Target, the phage tail assembly protein from Sphingomonas: MTEAKNTETITLEEDAATEDGQVLLPKGTVITLRRPRGGALRGANLGGLVRMEYDQIAMVAPRITTPPLVPHIFAALDPADVTQIAGEIANFLLTSAAREALFQRG

Starting nanobody, numbered sequentially along the chain: EVQLVESGGGLVQTGGSLRLSCTASGSLSRFFSMGWYRQVPGTQYELVAGIDSDDETVYEDSVKGRFTISRDNAKNTLYLQMNSLKPEDTGMYYCAGNHEDYDEPSWGQGTQVTVSS

In silico complex, binder last:
Amino acid sequence: MTEAKNTETITLEEDAATEDGQVLLPKGTVITLRRPRGGALRGANLGGLVRMEYDQIAMVAPRITTPPLVPHIFAALDPADVTQIAGEIANFLLTSAAREALFQRG
Amino acid sequence: EVQLVESGGGLVQTGGSLRLSCTASGSLSRFFSMGWYRQVPGTQYELVAGIDSDDETVYEDSVKGRFTISRDNAKNTLYLQMNSLKPEDTGMYYCAGNHEDYDEPSWGQGTQVTVSS
């Protein structure tokens, strides 16, 4: 029996599509993210990940998703879906108190 | 970076089966996840199936029930068993993986699958 996982899922709210409109992944696709550990964070700036800086998210997210989001597919994601992924990564990195301070309710 | 090499593609009739293999130059147990993508000529890449380090799987709807992703860590090989093949499954199939020890996901050279009517 596997233990409870440090994973989260997001569901694409928009098609991941190229600039010319070709759909690479349809909306509704479920992407699983695993808590990043040291190898997945190599080269990354942790502050940048917590602040959801695009270049940091684009570096780390492909390392921790199932299925792997290869660079050209990640680049095709709608900004709203990038924000979903970025938020989950930030949540993995923050204590509860820091999360509440950063992502205030309401 | 880890090398991924696909094999097992070929020409097959509608309704037939193929088993694709993807052999890694390093340990499969060190991948966060692996997956298969395909590209029909003149189109963009499409996810086919993925598997994570706990053997949880995802499948594109059009292949669900027909394709099975699996891996053999002892052989450092990822598999895609493809049954009940249809002409729309024709394409170049690529193996991809995000390895713990390397900065960028690895991507193979592809193996061609052609399903004739």
């Amino acid at each position: 029996m596997t233990e409870a996982k440090n994973t989260e899922t997001i569901t694409l709210e928009e098609d991941a599509a190229t600039e010319d409109g070709q759909v690479l992944l349809p909306k509704g696709t479920v992407i699983t993210l695993r808590r990043p550990r040291g190898g997945a964070l190599r080269g990354a700036n942790l502050g940048g990940l917590v602040r959801m800086e695009y270049d940091q998210i684009a570096m780390v997210a492909p390392r921790i998703t199932t299925p792997p989001l290869v660079p050209h597919i990640f680049a095709a994601l709608d900004p709203a879906d990038v924000t979903q992924i970025a938020g989950e990564i930030a949540n993995f990195l923050l204590t509860s108190a820091a999360r509440e301070a950063l992502f205030q309710r309401g | 970076e880890v090398q991924l090499v696909e094999s097992g593609g070929g020409l097959v009739q509608t309704g037939g089966s193929l088993r694709l293999s993807c052999t890694a130059s390093g340990s499969l147990s060190r991948f966060f996840s692996m997956g298969w993508y395909r590209q029909v000529p003149g189109t963009q890449y499409e996810l086919v199936a993925g598997i994570d380090s706990d053997d949880e799987t995802v499948y594109e709807d059009s292949v669900k029930g027909r394709f099975t992703i699996s891996r053999d860590n002892a052989k450092n090989t990822l598999y895609l068993q493809m049954n009940s093949l249809k002409p729309e499954d024709t394409g170049m199939y690529y193996c991809a993986g995000n390895h713990e020890d390397y900065d960028e996901p690895s991507w193979g050279q592809g193996t061609q699958v052609t399903v004739s009517s």

All structures and binding outcomes here are computed predictions, not measurements.

## Candidate 1

Q: Binder S33, in CDR1, hydrogen-bonds to the target's T65 backbone and rests against T66 and P68; framework A96 grazes target P68 and V70. What does S33P+A96P do to binding?

A: Predicted binding is reduced, and no reliable pose emerges. Proline removes the serine hydroxyl, and either proline could distort the backbone.

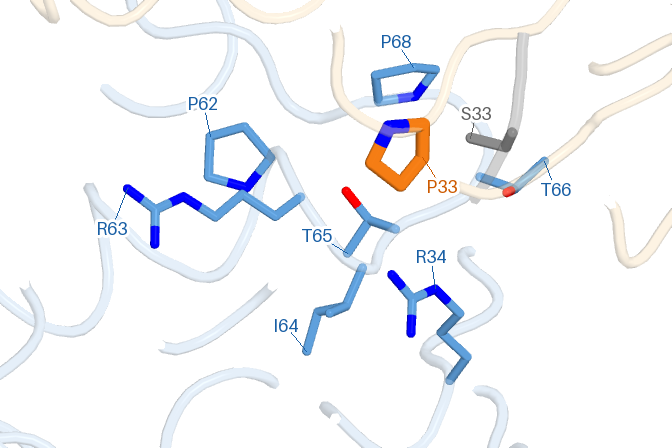
S33P near target T65, T66 and P68, with the old side chain gray, the new one orange and target residues blue. Each close-up shows one of several predicted models, with close polar atoms joined by dashes; the text follows the consensus of the predictions, so the two can differ.

## Candidate 2

Q: Binder N98, in CDR3, hydrogen-bonds to the target backbone at P62 and T65 and contacts P62, R63 and P68. Does N98Y damage the interface?

A: No, binding is predicted to benefit. Y98 loses the hydrogen bonds but still meets target P62, R63 and P68, where its broad ring may compensate. N98Y enters the baseline.

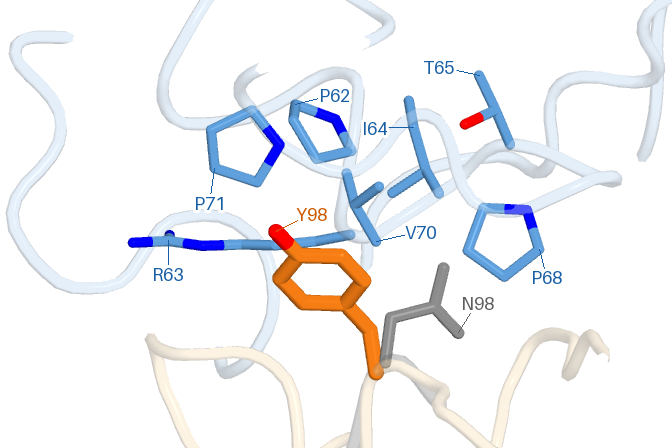
N98Y beside target P62, R63, T65 and P68.

## Candidate 3

Q: Binder S33 bonds to the target's T65 backbone, and binder Y98 lies against target P62, R63 and P68. S33Y+Y98F: keep or toss?

A: Toss; modelled binding worsens sharply, with no convincing complex. Tyrosine may be too large at 33, though the hydroxyl lost at 98 could also matter.

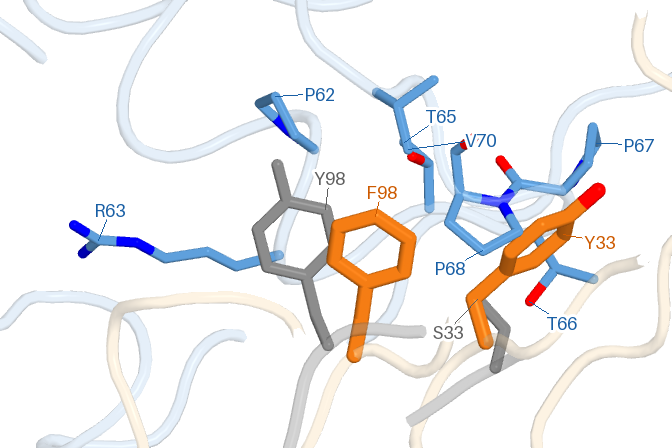
S33Y+Y98F laid onto the baseline pose, near target P62, R63, T65 and P68.

## Candidate 4

Q: In the binder's CDR1, F32 leans on target R63 and G35 brushes target P68. Is F32L+G35Y tolerated without loss of affinity?

A: No, predicted affinity falls steeply, and the binder's placement becomes uncertain. Losing a ring beside arginine could hurt, as could forcing one into a glycine's space.

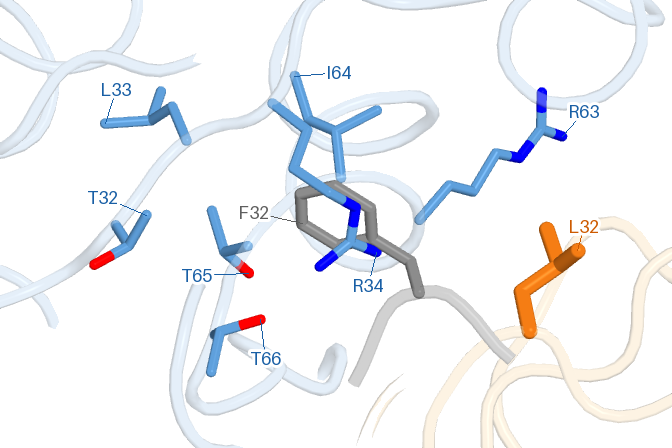
F32L near target R34 and R63.

## Candidate 5

Q: In the binder's CDR2, G50 lightly touches target P67, and I51 target T66. What is the binding consequence of G50F+I51T?

A: Binding is expected to be much weaker. There is no dependable pose to inspect, but phenylalanine may crowd target P67, and threonine may loosen the nanobody's core.

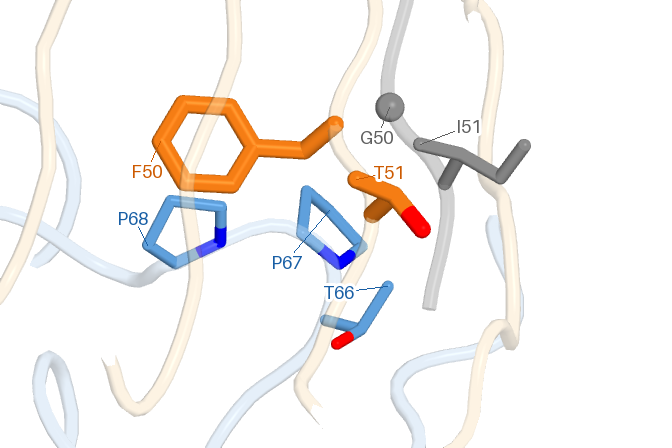
G50F+I51T beside target T66, P67 and P68.

## Candidate 6

Q: Binder D52 sits against target T66, while binder G97 has no lasting target contact. Does D52Q+G97V harm the interface?

A: Yes, predicted binding suffers badly, leaving no trustworthy pose. Glutamine's extra length and missing charge may be responsible, or valine may reshape the base of CDR3.

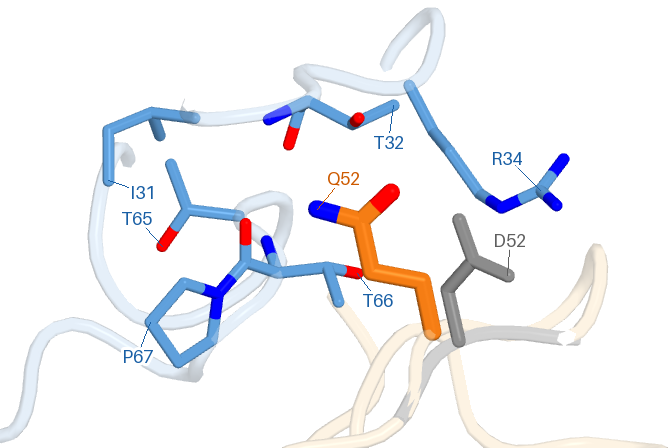
D52Q laid onto the baseline pose, near target R34 and T66.

## Candidate 7

Q: Binder D54 forms a salt bridge with target R34. Binder D103 forms salt bridges with target R42 and R63, and its backbone bonds to R63. Keep or toss D54E+D103G?

A: Toss; computed binding worsens. E54 finds no steady partner, G103 retains only the backbone bond, and binder E46 loses its hydrogen bond to target Q22. The missing charge pairs are the likely cost.

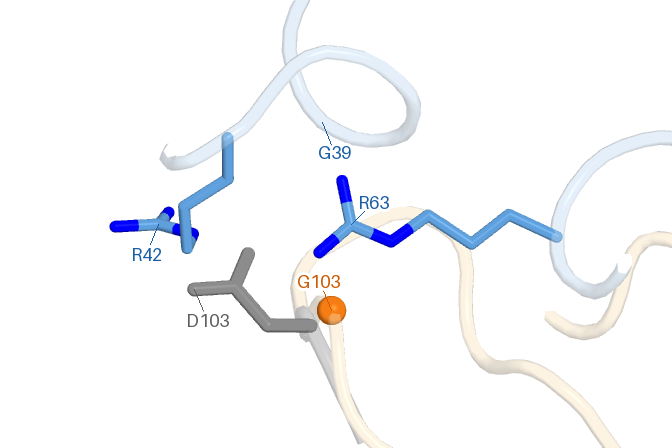
D103G near target G39, R42 and R63.

## Candidate 8

Q: Binder G35 and G50 just reach target P68 and P67, respectively. Can the interface tolerate G35N+G50W?

A: No, a large loss of affinity is predicted, without a credible docking arrangement. These glycines probably leave room for the target's prolines to approach.

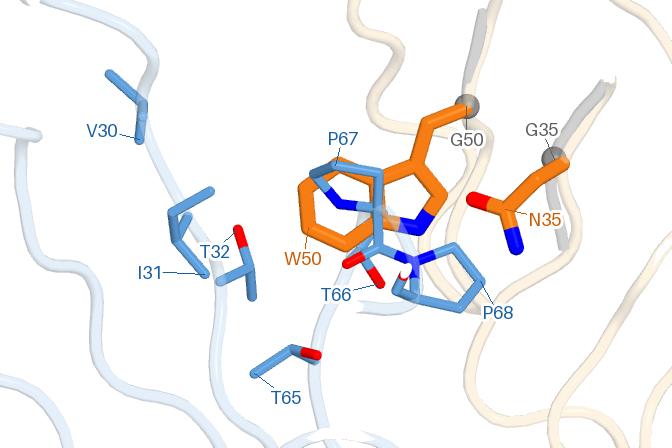
G35N+G50W laid onto the baseline pose, beside target T66, P67 and P68.

## Candidate 9

Q: Binder D52 rests on target T66. How does D52T affect binding?

A: Modelled binding is reduced. T52 still meets T66 and binder Q44 gains contact with target L24, but binder E46 and Y98 lose their links to target Q22 and P68, respectively. Replacing the acid with a branched, neutral residue may subtly reseat the binder.

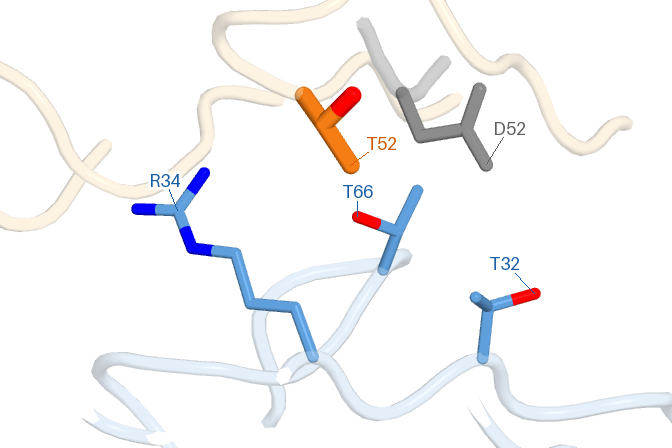
D52T near target T32, R34 and T66.

## Candidate 10

Q: Binder D54 pairs with target R34, and binder E56 skims target T66. Would D54E+E56D damage the interface?

A: No, predicted binding improves. E54 only grazes R34, D56 still skims T66, and binder S53 loses a hydrogen bond to R34, so the contacts do not explain the gain. Both mutations join the baseline.

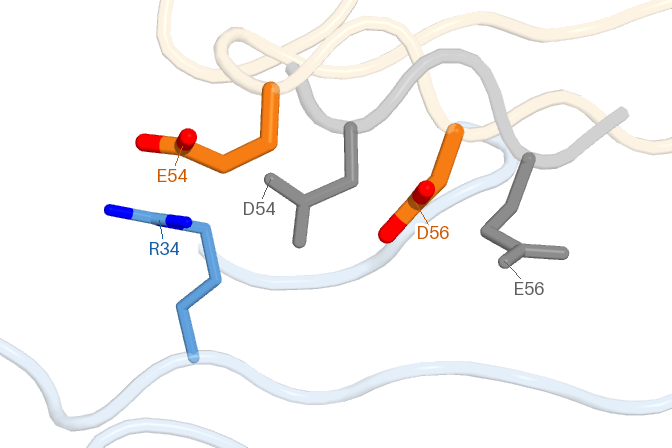
D54E+E56D with target R34.

## Candidate 11

Q: Binder D56 brushes target T66, while binder D103 makes salt bridges to target R42 and R63. Is D56K+D103G one to keep?

A: No; binding is expected to worsen. K56 lightly touches target T32 and T66, G103 offers just a backbone hydrogen bond to R63, and binder E100's backbone bond to R42 disappears. As in candidate 7, losing D103's charge is a plausible cause, though neither candidate isolates it.

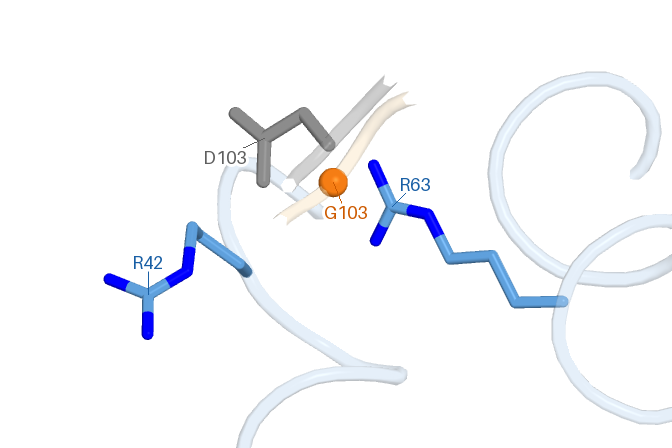
D103G beside target R42 and R63.

## Candidate 12

Q: Binder G50 grazes target T66 and P67, and the backbone of binder D101 hydrogen-bonds to target R42. Does affinity survive G50M+D101Y?

A: No, predicted affinity drops heavily. The binder docks differently, with M50 against target R34 and Y101 lacking steady contact. Bulk at 50 may again obstruct the original fit.

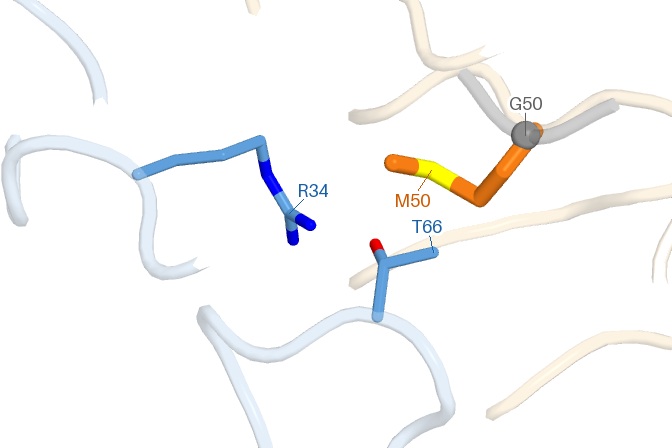
G50M near target R34 and T66, with the old binder laid onto the new pose.

## Candidate 13

Q: Binder S33 bonds to the target's T65 backbone and touches P68; binder D52 contacts target T66. What follows for binding from S33G+D52E?

A: Computed binding is greatly reduced, and no clear pose is found. Glycine cannot supply serine's side-chain hydrogen bond, and glutamate may be too long despite keeping the charge.

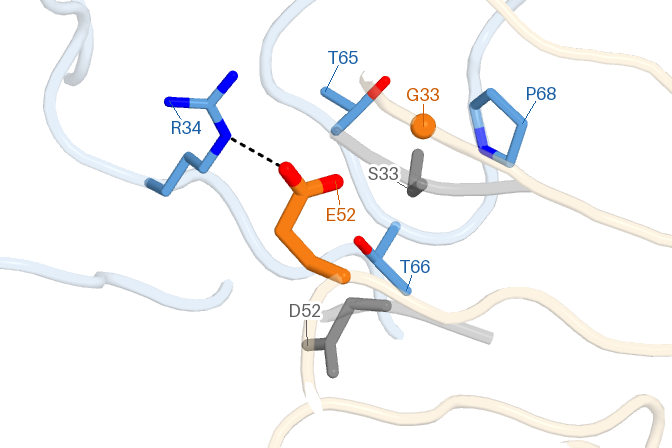
S33G+D52E near target R34, T65, T66 and P68.

## Candidate 14

Q: With E54 and D56 now in the baseline, binder D52 still lies against target T66. Does D52T hurt the interface here?

A: Yes, predicted binding suffers severely, and the binder cannot be placed reliably. The penalty exceeds candidate 9's, suggesting that reliance on D52 depends on its CDR2 neighbours.

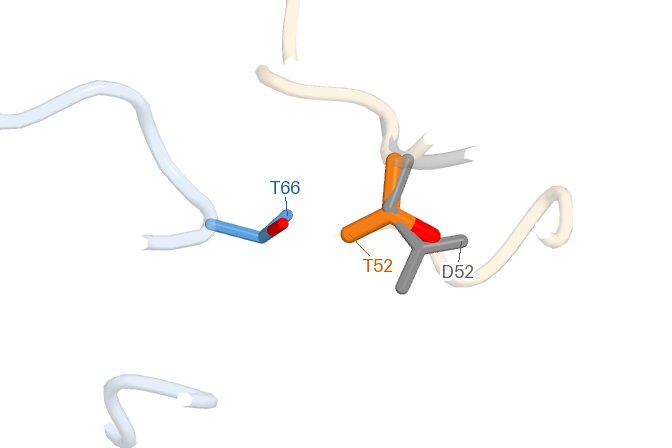
D52T laid onto the baseline pose, beside target T66.

## Candidate 15

Q: Binder M34, in CDR1, scarcely reaches target P68, while binder Y98 covers target P62, R63, P68 and V70. M34I+Y98N: keep or toss?

A: Keep; modelled binding improves greatly. The pose shifts, and N98 hydrogen-bonds to the target's P62 backbone while contacting R63 and P68. Binder Y37 gains contact with target P67 and a hydrogen bond to the V70 backbone. Binder S33 trades target P68 for T66, and binder Q44 releases target T18 and Q22.

I34 still only brushes P68, so it may act by repositioning its neighbours. Since tyrosine outperforms asparagine in candidate 2, the preference at 98 may depend on context, and neither mutation earns the credit alone. Both enter the baseline.

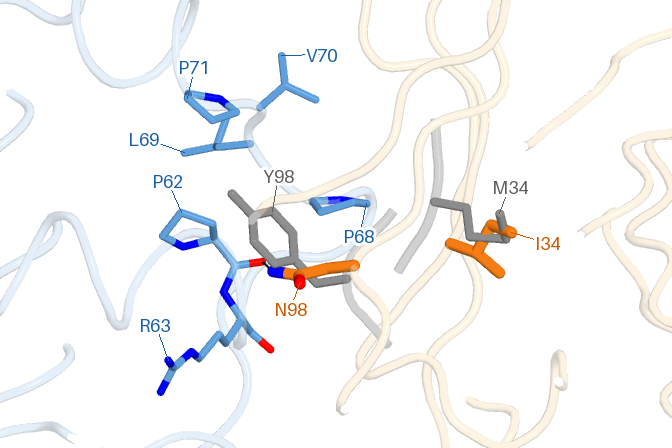
M34I+Y98N near target P62, R63, P68 and V70.

## Candidate 16

Q: Binder F32 now nestles against target G39, A40 and R63. Is F32L tolerated?

A: No, much of the predicted affinity is lost, along with any reliable pose. This time F32L acts alone, suggesting that leucine cannot replace a flat aromatic face against the arginine and the two small helix residues.

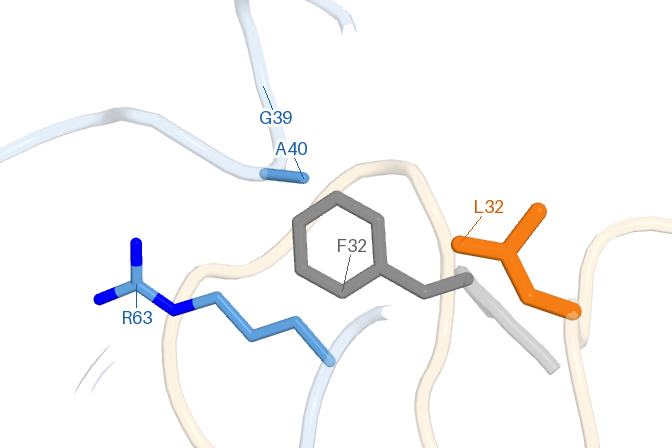
F32L beside target G39, A40 and R63.

## The resulting design

Candidate 15 is the best overall, with a confidently modelled interface and far better predicted binding than the start. It carries M34I+D54E+E56D, position 98 having returned to asparagine.

Final sequence: EVQLVESGGGLVQTGGSLRLSCTASGSLSRFFSIGWYRQVPGTQYELVAGIDSEDDTVYEDSVKGRFTISRDNAKNTLYLQMNSLKPEDTGMYYCAGNHEDYDEPSWGQGTQVTVSS

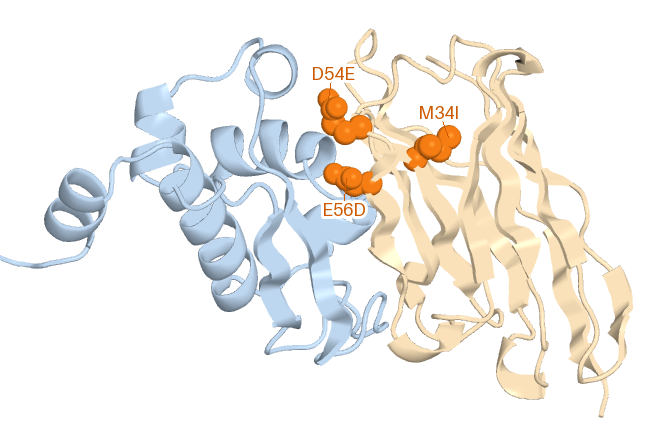
The final complex, with the target pale blue, the binder pale orange and the side chains of M34I+D54E+E56D as orange spheres.

The predictions favor a binder that fits closely around the target's P62 to I73 stretch. Binder S33, Y37 and N98 supply polar groups to its backbone, although tyrosine also serves at 98 in an earlier setting. Binder F32 provides an aromatic face, while Y45, L47, V58, P105 and W107 add largely nonpolar contacts.

Acidic residues appear to suit the target's arginines: in the final model, binder D52 pairs with target R34, and binder E54 with target R37. Binder D103 seems worth retaining on the earlier evidence, though its salt bridges are not among the final contacts.

The clearest mutations to avoid are F32L and D52T, each predicted to weaken binding on its own. Paired mutations also argue, less directly, against replacing S33, lengthening D52, or adding bulk at G35 and G50, where the binder faces the target's prolines.